The binder covers a patch of a DUF4286 family protein from Bacteroidales, where a helical stretch lies beside beta strands and a loop. It is a nanobody, with binding loops CDR1, CDR2 and CDR3. All structures and outcomes here come from computation, and none from measurement.

Target sequence: MLAYNITFTMDYNVVNFWEQWIVQKFFPMMLETSLHSPKIFKVYTNATEQRIFTVQFLVESFSDYDSFQKDNEAAIIKQLAKTFGNDVVCFTSFIQEISLE

Starting nanobody: EVQLVESGGGLVQPGGSLRLSCAASGFSLLLYDMSWVRQAPGKGLEWVSYINDIDSTTNYADSVKGRFTISRDNSKNTLYLQMNSLRAEDTASYYCARDFDKDLNFDVWGQGTLVTVSS

Predicted complex (target, then binder):
Amino acid sequence: MLAYNITFTMDYNVVNFWEQWIVQKFFPMMLETSLHSPKIFKVYTNATEQRIFTVQFLVESFSDYDSFQKDNEAAIIKQLAKTFGNDVVCFTSFIQEISLE
Amino acid sequence: EVQLVESGGGLVQPGGSLRLSCAASGFSLLLYDMSWVRQAPGKGLEWVSYINDIDSTTNYADSVKGRFTISRDNSKNTLYLQMNSLRAEDTASYYCARDFDKDLNFDVWGQGTLVTVSS
Repeated sequence: MLAYNITFTMDYNVVNFWEQWIVQKFFPMMLETSLHSPKIFKVYTNATEQRIFTVQFLVESFSDYDSFQKDNEAAIIKQLAKTFGNDVVCFTSFIQEISLE
Repeated sequence: EVQLVESGGGLVQPGGSLRLSCAASGFSLLLYDMSWVRQAPGKGLEWVSYINDIDSTTNYADSVKGRFTISRDNSKNTLYLQMNSLRAEDTASYYCARDFDKDLNFDVWGQGTLVTVSS
């Protein structure tokens, strides 16, 4: 399994605005790319002042990831910054499942 | 659109039990502090209980402590209030509400469900 993760960090009072943006703007934009099958995870930490969510998309191939990076990723980061400024920050990761005994 | 819809109210005898439900749509209950608030006929709003967004820790008003239990089922996006040992003073319209800032300032309310406790 290959996956693209984007992890969002925000204060509690931003969460409702972020959740609406995820459904209304972000998912429609992402589902026009090669990425698909999104899942949203609430990330639990010891810090109680921040709320952290990871959105994970399945990626079919390294080629699809490369195309996404070249064609889509910059526009998505720009849209995030335009919408939230500093109220929501994010980082991304590209991961591959490994099997261990 | 964001919506809360309460159900399960009705007429019950003193000492009886009811379970109220609050179905949420347009947002995920797991992400927010959620409360039950009640209003007796001709009275002001009284906060009843909350469940927090971090670890599902609960808190209750002294008037209901030990008799009422707040819970949620995240798979159904539904908040519950189990009310036991009901008394005449529990007669009220019961509302579920979403806490905007964790200070009991609510930005989303249901329409309410009426509970009448009477012989």

Numbering runs sequentially along each chain, without an antibody scheme. Each step changes the nanobody and is compared with the baseline, the best design up to that point.

## Step 1: positions 30, 54 and 102

What does p.Leu30Asn+p.Ile54Asp+p.Lys102Glu do? Binder Leu30 hydrogen-bonds through the backbone to target Lys42, Ile54 rests against target Thr48 and Arg51, and Lys102 lies on target Tyr12, near the like-charged Arg51.

The result is a far poorer predicted binder, with no reliable placement on the target. Acidic groups near an arginine look attractive, but may not repay lost nonpolar contact.

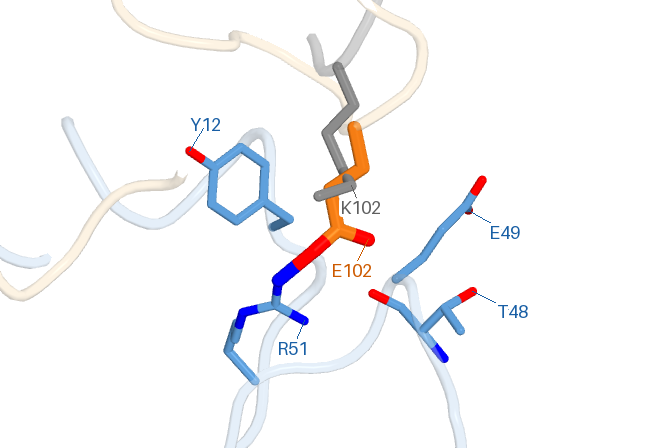
The change p.Lys102Glu near target Tyr12 and Arg51, with the old side chain gray, the new one orange and target residues blue. Throughout, dashed lines are the polar contacts of just the one model drawn; the text goes by what most predictions agree on, which may be fewer bonds.

## Step 2: positions 54, 100 and 107

How does p.Ile54Leu+p.Phe100Trp+p.Asp107Asn fare? Binder Ile54 meets target Thr48 and Arg51, while in CDR3, Phe100 grazes target Tyr12 and Asn13, and Asp107 grazes target Asn16.

The set is predicted to impair binding. Leu54 keeps only Arg51, and neither new CDR3 residue finds a steady partner. Binder Arg98 gains a hydrogen bond to target Asn16, apparently too little to compensate.

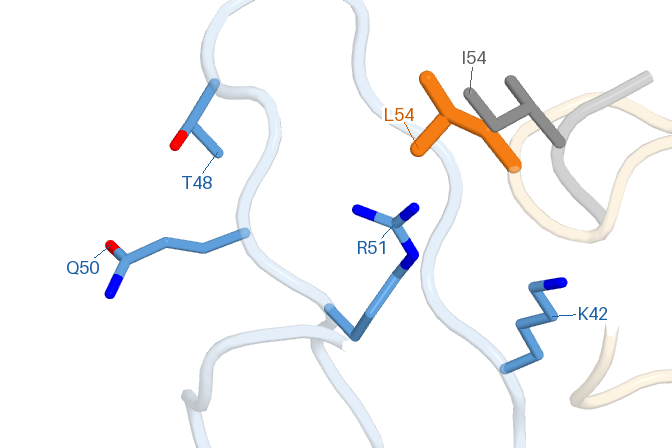
The change p.Ile54Leu beside target Thr48 and Arg51.

## Step 3: positions 28, 32 and 100

What follows from p.Ser28Pro+p.Tyr32Asn+p.Phe100Lys? Binder Ser28 has a backbone hydrogen bond to target Glu19. Tyr32 bonds to Glu19 too and covers target Tyr12, Val15 and Asn16, while Phe100 is marginal.

This is computed to be highly unfavorable, and the binding mode becomes uncertain. Proline lacks a backbone NH and asparagine cannot cover what a ring does, so either could be responsible.

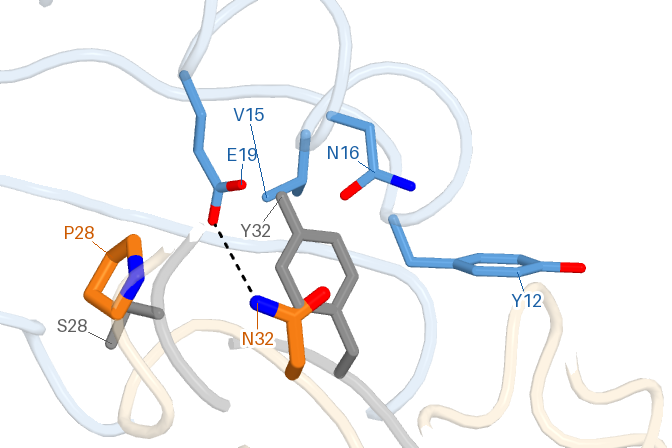
The changes p.Tyr32Asn and p.Ser28Pro near target Val15, Asn16 and Glu19.

## Step 4: position 54

What about p.Ile54Trp alone? In CDR2, Ile54 sits against target Thr48 and Arg51.

The variant is expected to be a stronger binder and becomes the baseline. Trp54 keeps both partners and reaches Tyr44 in the target's loop, adding packing and a backbone hydrogen bond. The broad indole probably suits the flat faces of tyrosine and arginine.

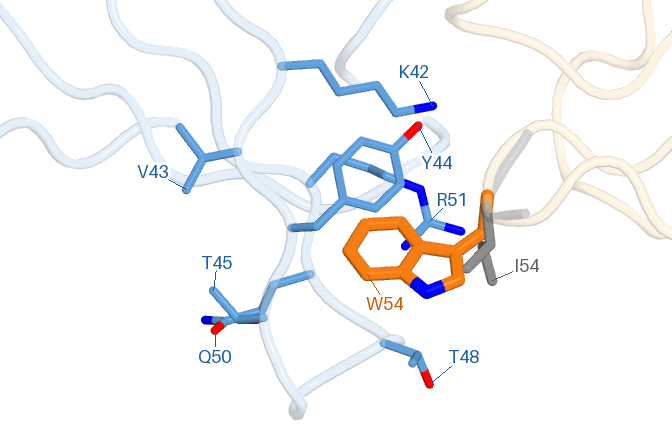
The change p.Ile54Trp among target Tyr44, Thr48 and Arg51.

## Step 5: positions 28, 30 and 100

Where does p.Ser28Trp+p.Leu30Asn+p.Phe100Thr lead? Binder Ser28 and Leu30 make backbone hydrogen bonds to target Glu19 and Lys42 respectively, and Phe100 now leans on target Asn16 and Phe17.

It is predicted to improve binding, and all three changes enter the baseline. Trp28 keeps the backbone bond and spreads over target Glu19, Ile22, Val23 and Ile40. Asn30 adds a side-chain hydrogen bond to Lys42, and Thr100 retains Asn16. Burying nonpolar surface and pairing the lysine plausibly outweigh the loss of binder Gly26's bond to target Gln20.

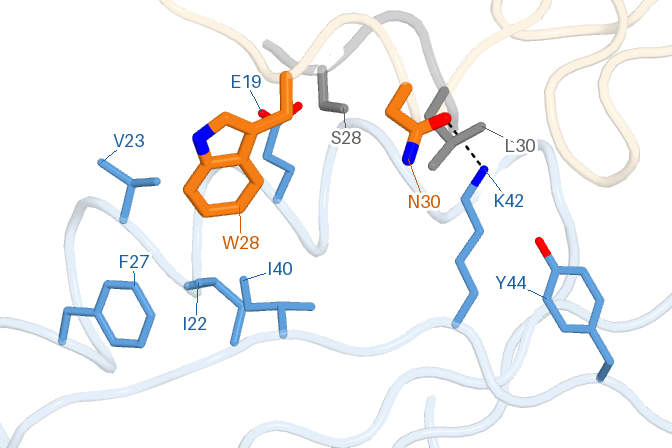
The changes p.Ser28Trp and p.Leu30Asn near target Ile22, Val23, Ile40 and Lys42.

## Step 6: positions 27, 29 and 101

Does p.Phe27Ser+p.Leu29Ile+p.Asp101Asn matter? Binder Phe27 only brushes target Glu19, Leu29 has no lasting target contact, and Asp101 skims target Tyr12 and Asn13.

This is a better predicted binder and the new baseline. Ser27 hydrogen-bonds to target Glu19, and binder Arg98 forms a salt bridge with it, while Ile29 and Asn101 stay peripheral. Better pairing of that carboxylate is a likely reason, though no change is tested alone.

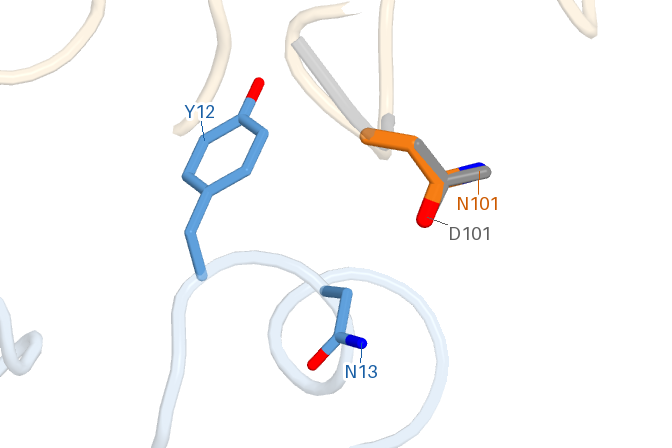
The change p.Asp101Asn beside target Tyr12 and Asn13.

## Step 7: positions 31, 32 and 100

What comes of p.Leu31Phe+p.Tyr32His+p.Thr100Ser? Binder Leu31 nestles among target Val15, Glu19 and Phe53. Tyr32 covers target Val15, Asn16 and Glu19, hydrogen-bonding to the last, and Thr100 meets Asn16.

The combination is computed to be unfavorable. Phe31 trades Val15 for target Trp18, Ile40 and Lys42, His32 keeps tyrosine's partners, and Ser100 loosens from Asn16. The contacts offer no clear explanation, and touching more residues need not mean fitting better.

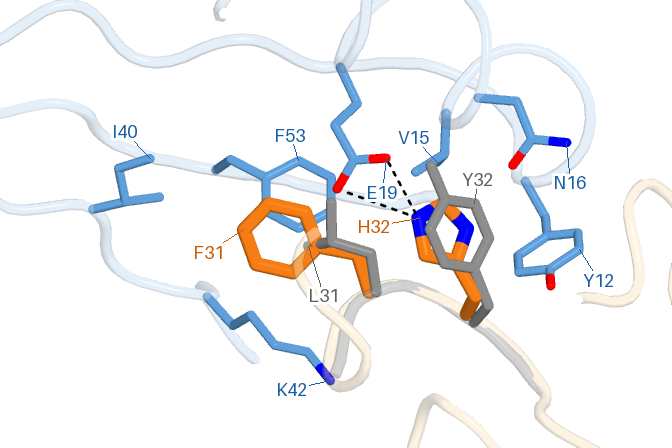
The changes p.Leu31Phe and p.Tyr32His near target Val15, Glu19 and Phe53.

## Step 8: positions 32, 99 and 101

How is p.Tyr32His+p.Asp99Glu+p.Asn101Val received? Binder Tyr32 lies along the target helix, Asp99 has a backbone hydrogen bond to target Tyr12, and Asn101 skims Tyr12 and target Asn13.

A much weaker binder is expected. His32 bonds to target Asn16 and Glu19, but both it and binder Leu31 lose target Val15. Glu99's backbone bond moves to Asn16, and Val101 remains marginal. The extra polar contact seems not to replace the lost grip on Val15 and Tyr12.

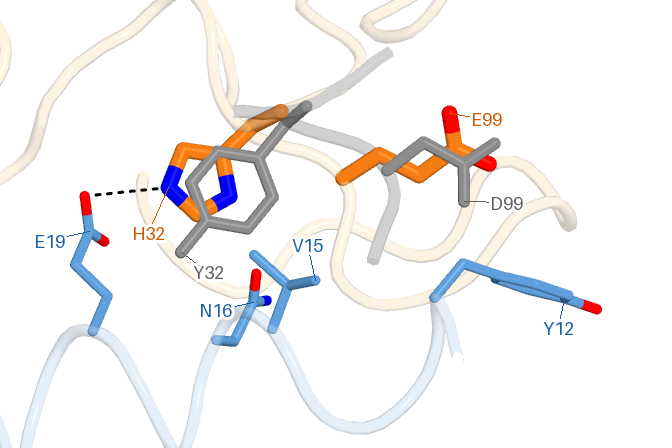
The changes p.Tyr32His and p.Asp99Glu near target Tyr12, Val15, Asn16 and Glu19.

## Step 9: positions 30, 33 and 101

What is the effect of p.Asn30Gly+p.Asp33Asn+p.Asn101Val? Binder Asn30 holds target Lys42 by backbone and side chain, Asp33 makes a backbone bond to target Tyr12, and Asn101 sits at the fringe.

The changes are predicted to impair binding. The backbone bonds survive, but Gly30 has no side chain to offer Lys42. That loss, or glycine's flexibility, may contribute.

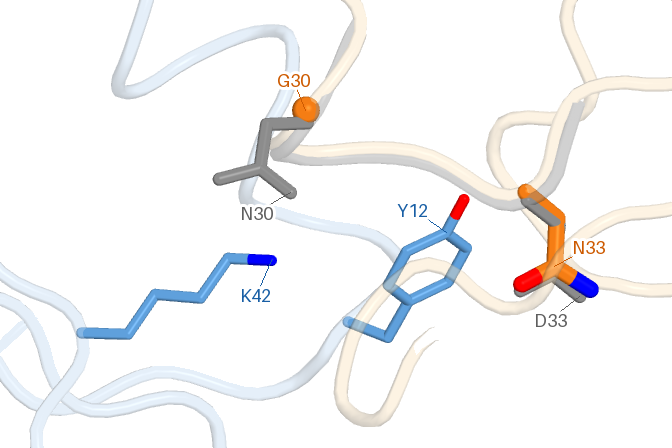
The changes p.Asn30Gly and p.Asp33Asn beside target Lys42 and Tyr12.

## Step 10: positions 32, 53 and 99

And p.Tyr32Lys+p.Asp53Glu+p.Asp99Glu? Binder Tyr32 spans target Val15, Asn16 and Glu19. Asp53 touches target Tyr12, makes a backbone bond to target Lys42 and salt-bridges target Arg51, while Asp99 has a backbone bond to Tyr12.

This gives a far poorer predicted binder whose position cannot be trusted. Glutamate preserves charge but reaches farther, which may disturb close polar pairings, and lysine lacks tyrosine's flat face.

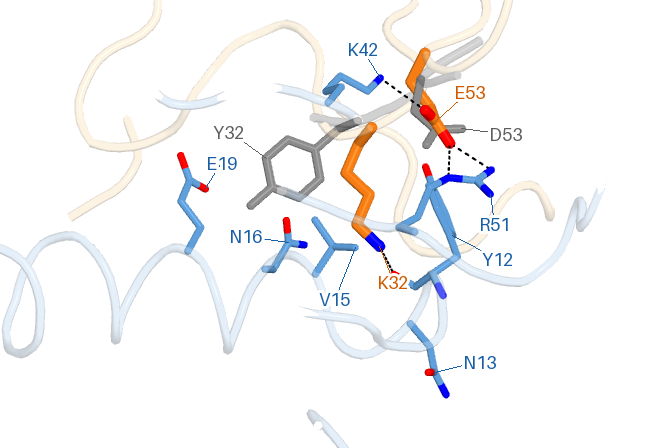
The changes p.Tyr32Lys and p.Asp53Glu near target Tyr12, Glu19, Lys42 and Arg51.

## Step 11: positions 29, 54 and 100

What happens when p.Ile29Leu+p.Trp54Ile+p.Thr100Phe restores three starting residues? Binder Ile29 has no steady target partner, Trp54 engages target Tyr44 and Arg51, and Thr100 touches target Asn16.

The reversal is computed to be strongly unfavorable. Ile54 keeps tryptophan's partners, Leu29 still has none, and Phe100 only grazes the helix. Isoleucine probably covers less surface, consistent with step 4, though the contacts alone do not explain so large a drop.

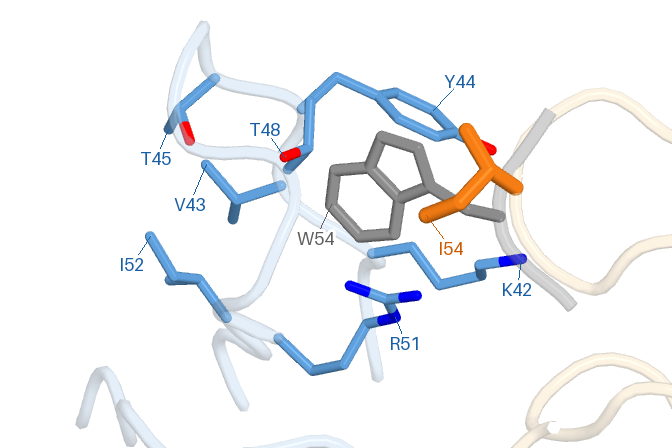
The change p.Trp54Ile near target Tyr44 and Arg51.

## Step 12: positions 27, 53 and 98

How does p.Ser27Asp+p.Asp53Phe+p.Arg98Tyr turn out? Binder Ser27 and Arg98 both pair with target Glu19, and Asp53 pairs with target Arg51.

It is predicted to impair binding severely, leaving no dependable model of the complex. The changes remove the partners of both salt bridges and may put a negative charge beside Glu19, and any of this could be costly.

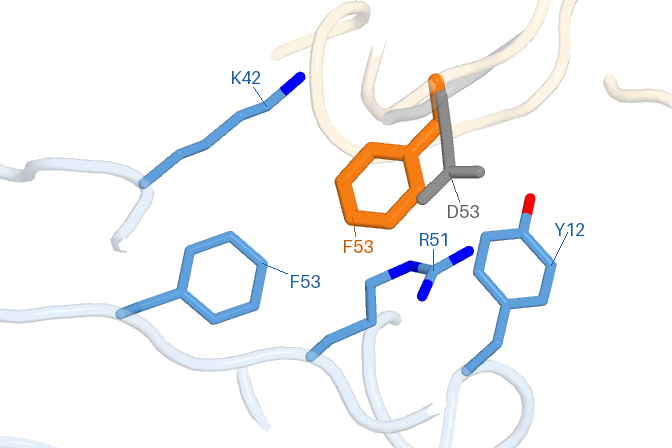
The change p.Asp53Phe, with the variant laid onto the earlier design's pose, near target Tyr12, Lys42 and Arg51.

## Step 13: position 28

What does p.Trp28His do by itself? Binder Trp28 covers target Glu19, Ile22, Val23, Phe27 and Ile40, with a backbone bond to Glu19.

The variant is expected to bind more weakly. His28 retains only the backbone bond, and binder Arg98 loses its salt bridge to Glu19. The smaller, more polar ring appears unable to cover this hydrophobic patch.

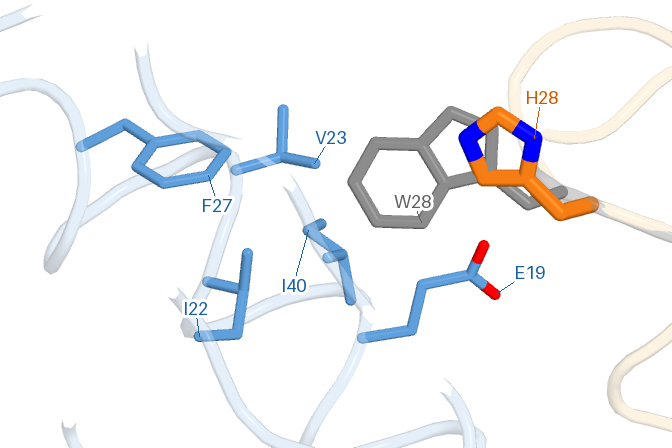
The change p.Trp28His beside target Ile22, Val23, Phe27 and Ile40.

## Step 14: position 32

How does p.Tyr32Leu compare? Binder Tyr32 lies over target Val15, Asn16 and Glu19, hydrogen-bonding to the glutamate.

It makes a much poorer predicted binder. Leu32 touches target Tyr12, Val15 and Asn16 but loses Glu19 entirely. This isolated change suggests that the site needs a ring with a polar tip as well as nonpolar bulk.

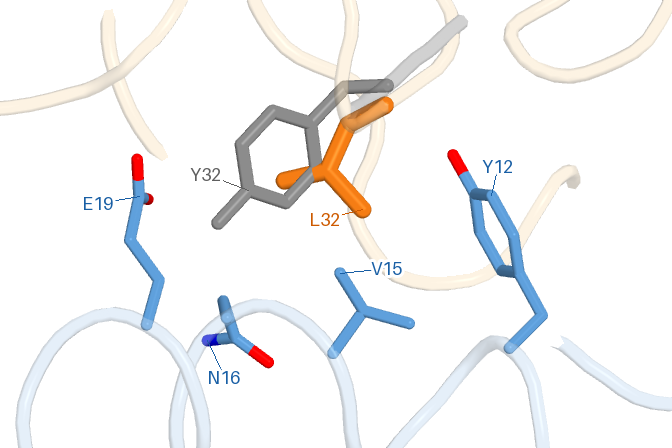
The change p.Tyr32Leu near target Tyr12, Val15, Asn16 and Glu19.

## Step 15: positions 30, 32 and 98

What results from p.Asn30Ile+p.Tyr32Ser+p.Arg98Tyr? Binder Asn30 hydrogen-bonds to target Lys42, while Tyr32 and Arg98 hold target Glu19.

The set is computed to be very unfavorable. Ile30 keeps the backbone bond but swaps the side-chain bond for packing against Lys42. Ser32 bonds only to target Asn16, and Tyr98 finds no stable partner. Stripping partners from Glu19 is a plausible cause.

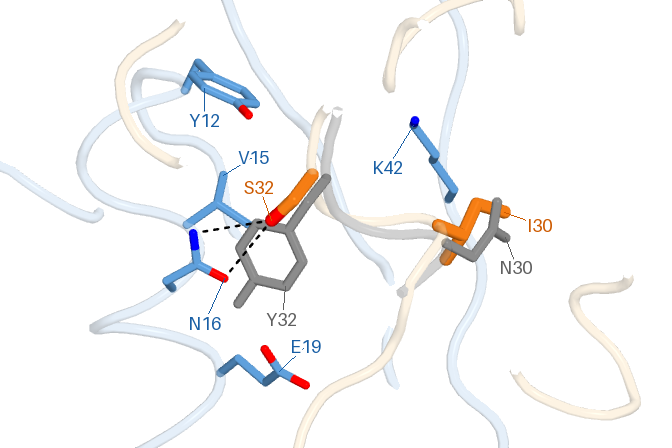
The changes p.Tyr32Ser and p.Asn30Ile near target Asn16, Glu19 and Lys42.

## Step 16: position 31

What does p.Leu31Tyr bring? Binder Leu31 sits between Val15 and Glu19 of the target helix and Phe53 of a target strand.

The change is predicted to impair binding greatly. Tyr31 touches the same residues, yet binder Arg98 loses its salt bridge to Glu19. The larger ring may fit this recess badly and shift its neighbors, an inference the contacts cannot confirm.

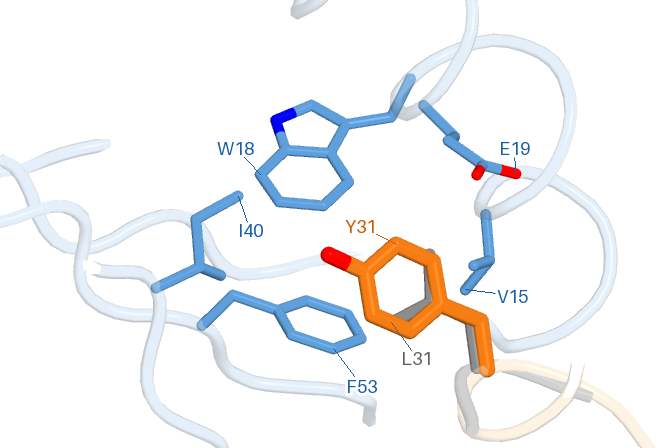
The change p.Leu31Tyr among target Val15, Glu19 and Phe53.

## Step 17: positions 31, 32 and 100

How does p.Leu31Phe+p.Tyr32Arg+p.Thr100Asp perform? Binder Leu31 meets target Val15, Glu19 and Phe53, Tyr32 bonds to Glu19, and Thr100 rests on target Asn16.

A far weaker binder is expected. Phe31 adds target Trp18 and Ile40, but Arg32 engages target Tyr12 and Asn16 instead of Glu19, despite its complementary charge. Asp100 leaves Asn16, and binder Arg98 loses its salt bridge. Weaker pairing of Glu19 again seems a likely contributor.

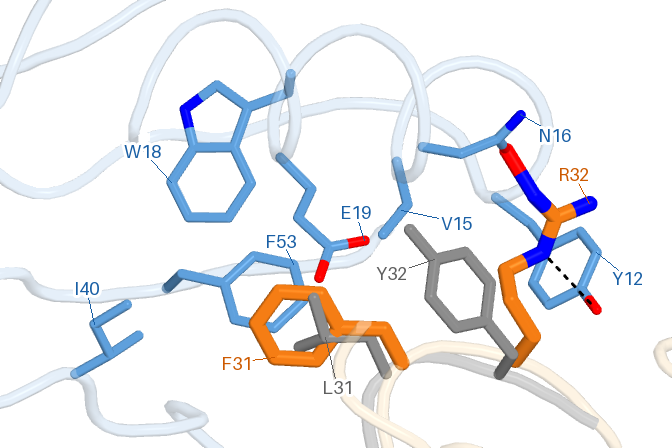
The changes p.Leu31Phe and p.Tyr32Arg near target Tyr12, Asn16, Trp18 and Glu19.

## The resulting design

The best design is the baseline from step 6, a far better predicted binder than the start, with a confidently modelled interface. It carries p.Phe27Ser+p.Ser28Trp+p.Leu29Ile+p.Leu30Asn+p.Ile54Trp+p.Phe100Thr+p.Asp101Asn.

Final sequence: EVQLVESGGGLVQPGGSLRLSCAASGSWINLYDMSWVRQAPGKGLEWVSYINDWDSTTNYADSVKGRFTISRDNSKNTLYLQMNSLRAEDTASYYCARDTNKDLNFDVWGQGTLVTVSS

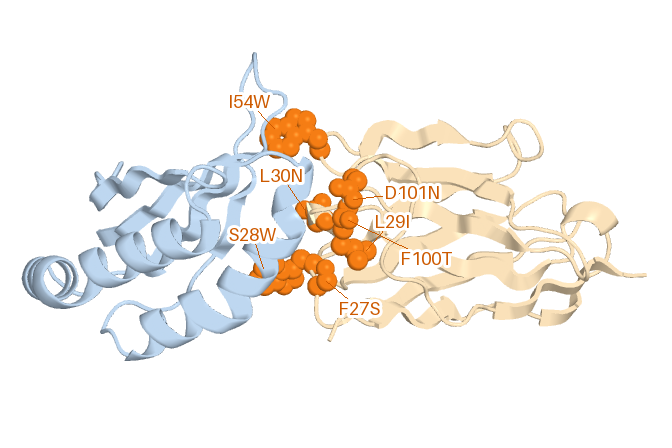
The whole final complex, with the target pale blue, the binder pale orange and side chains that differ from the start as orange spheres.

## What does this target want?

The predictions favor polar partners around target Glu19, supplied by binder Ser27, Tyr32 and Arg98. They favor tryptophan at binder 28, over target Ile22, Val23, Phe27 and Ile40, and at binder 54, against target Tyr44 and Arg51. Compact, nonpolar leucine is preferred at binder 31. Single changes support the choices at 28, 31, 32 and 54.

Evidence from combined changes also points to binder Asn30 for target Lys42, the short acid Asp53 for target Arg51, and keeping the backbone bonds from binder Asp33 and Asp99 to target Tyr12.

The predictions argue against aromatic rings at binder 31, replacing Tyr32, shrinking either tryptophan, or giving up the salt bridges. Matching charges or adding contacts is not enough when the fit around them suffers.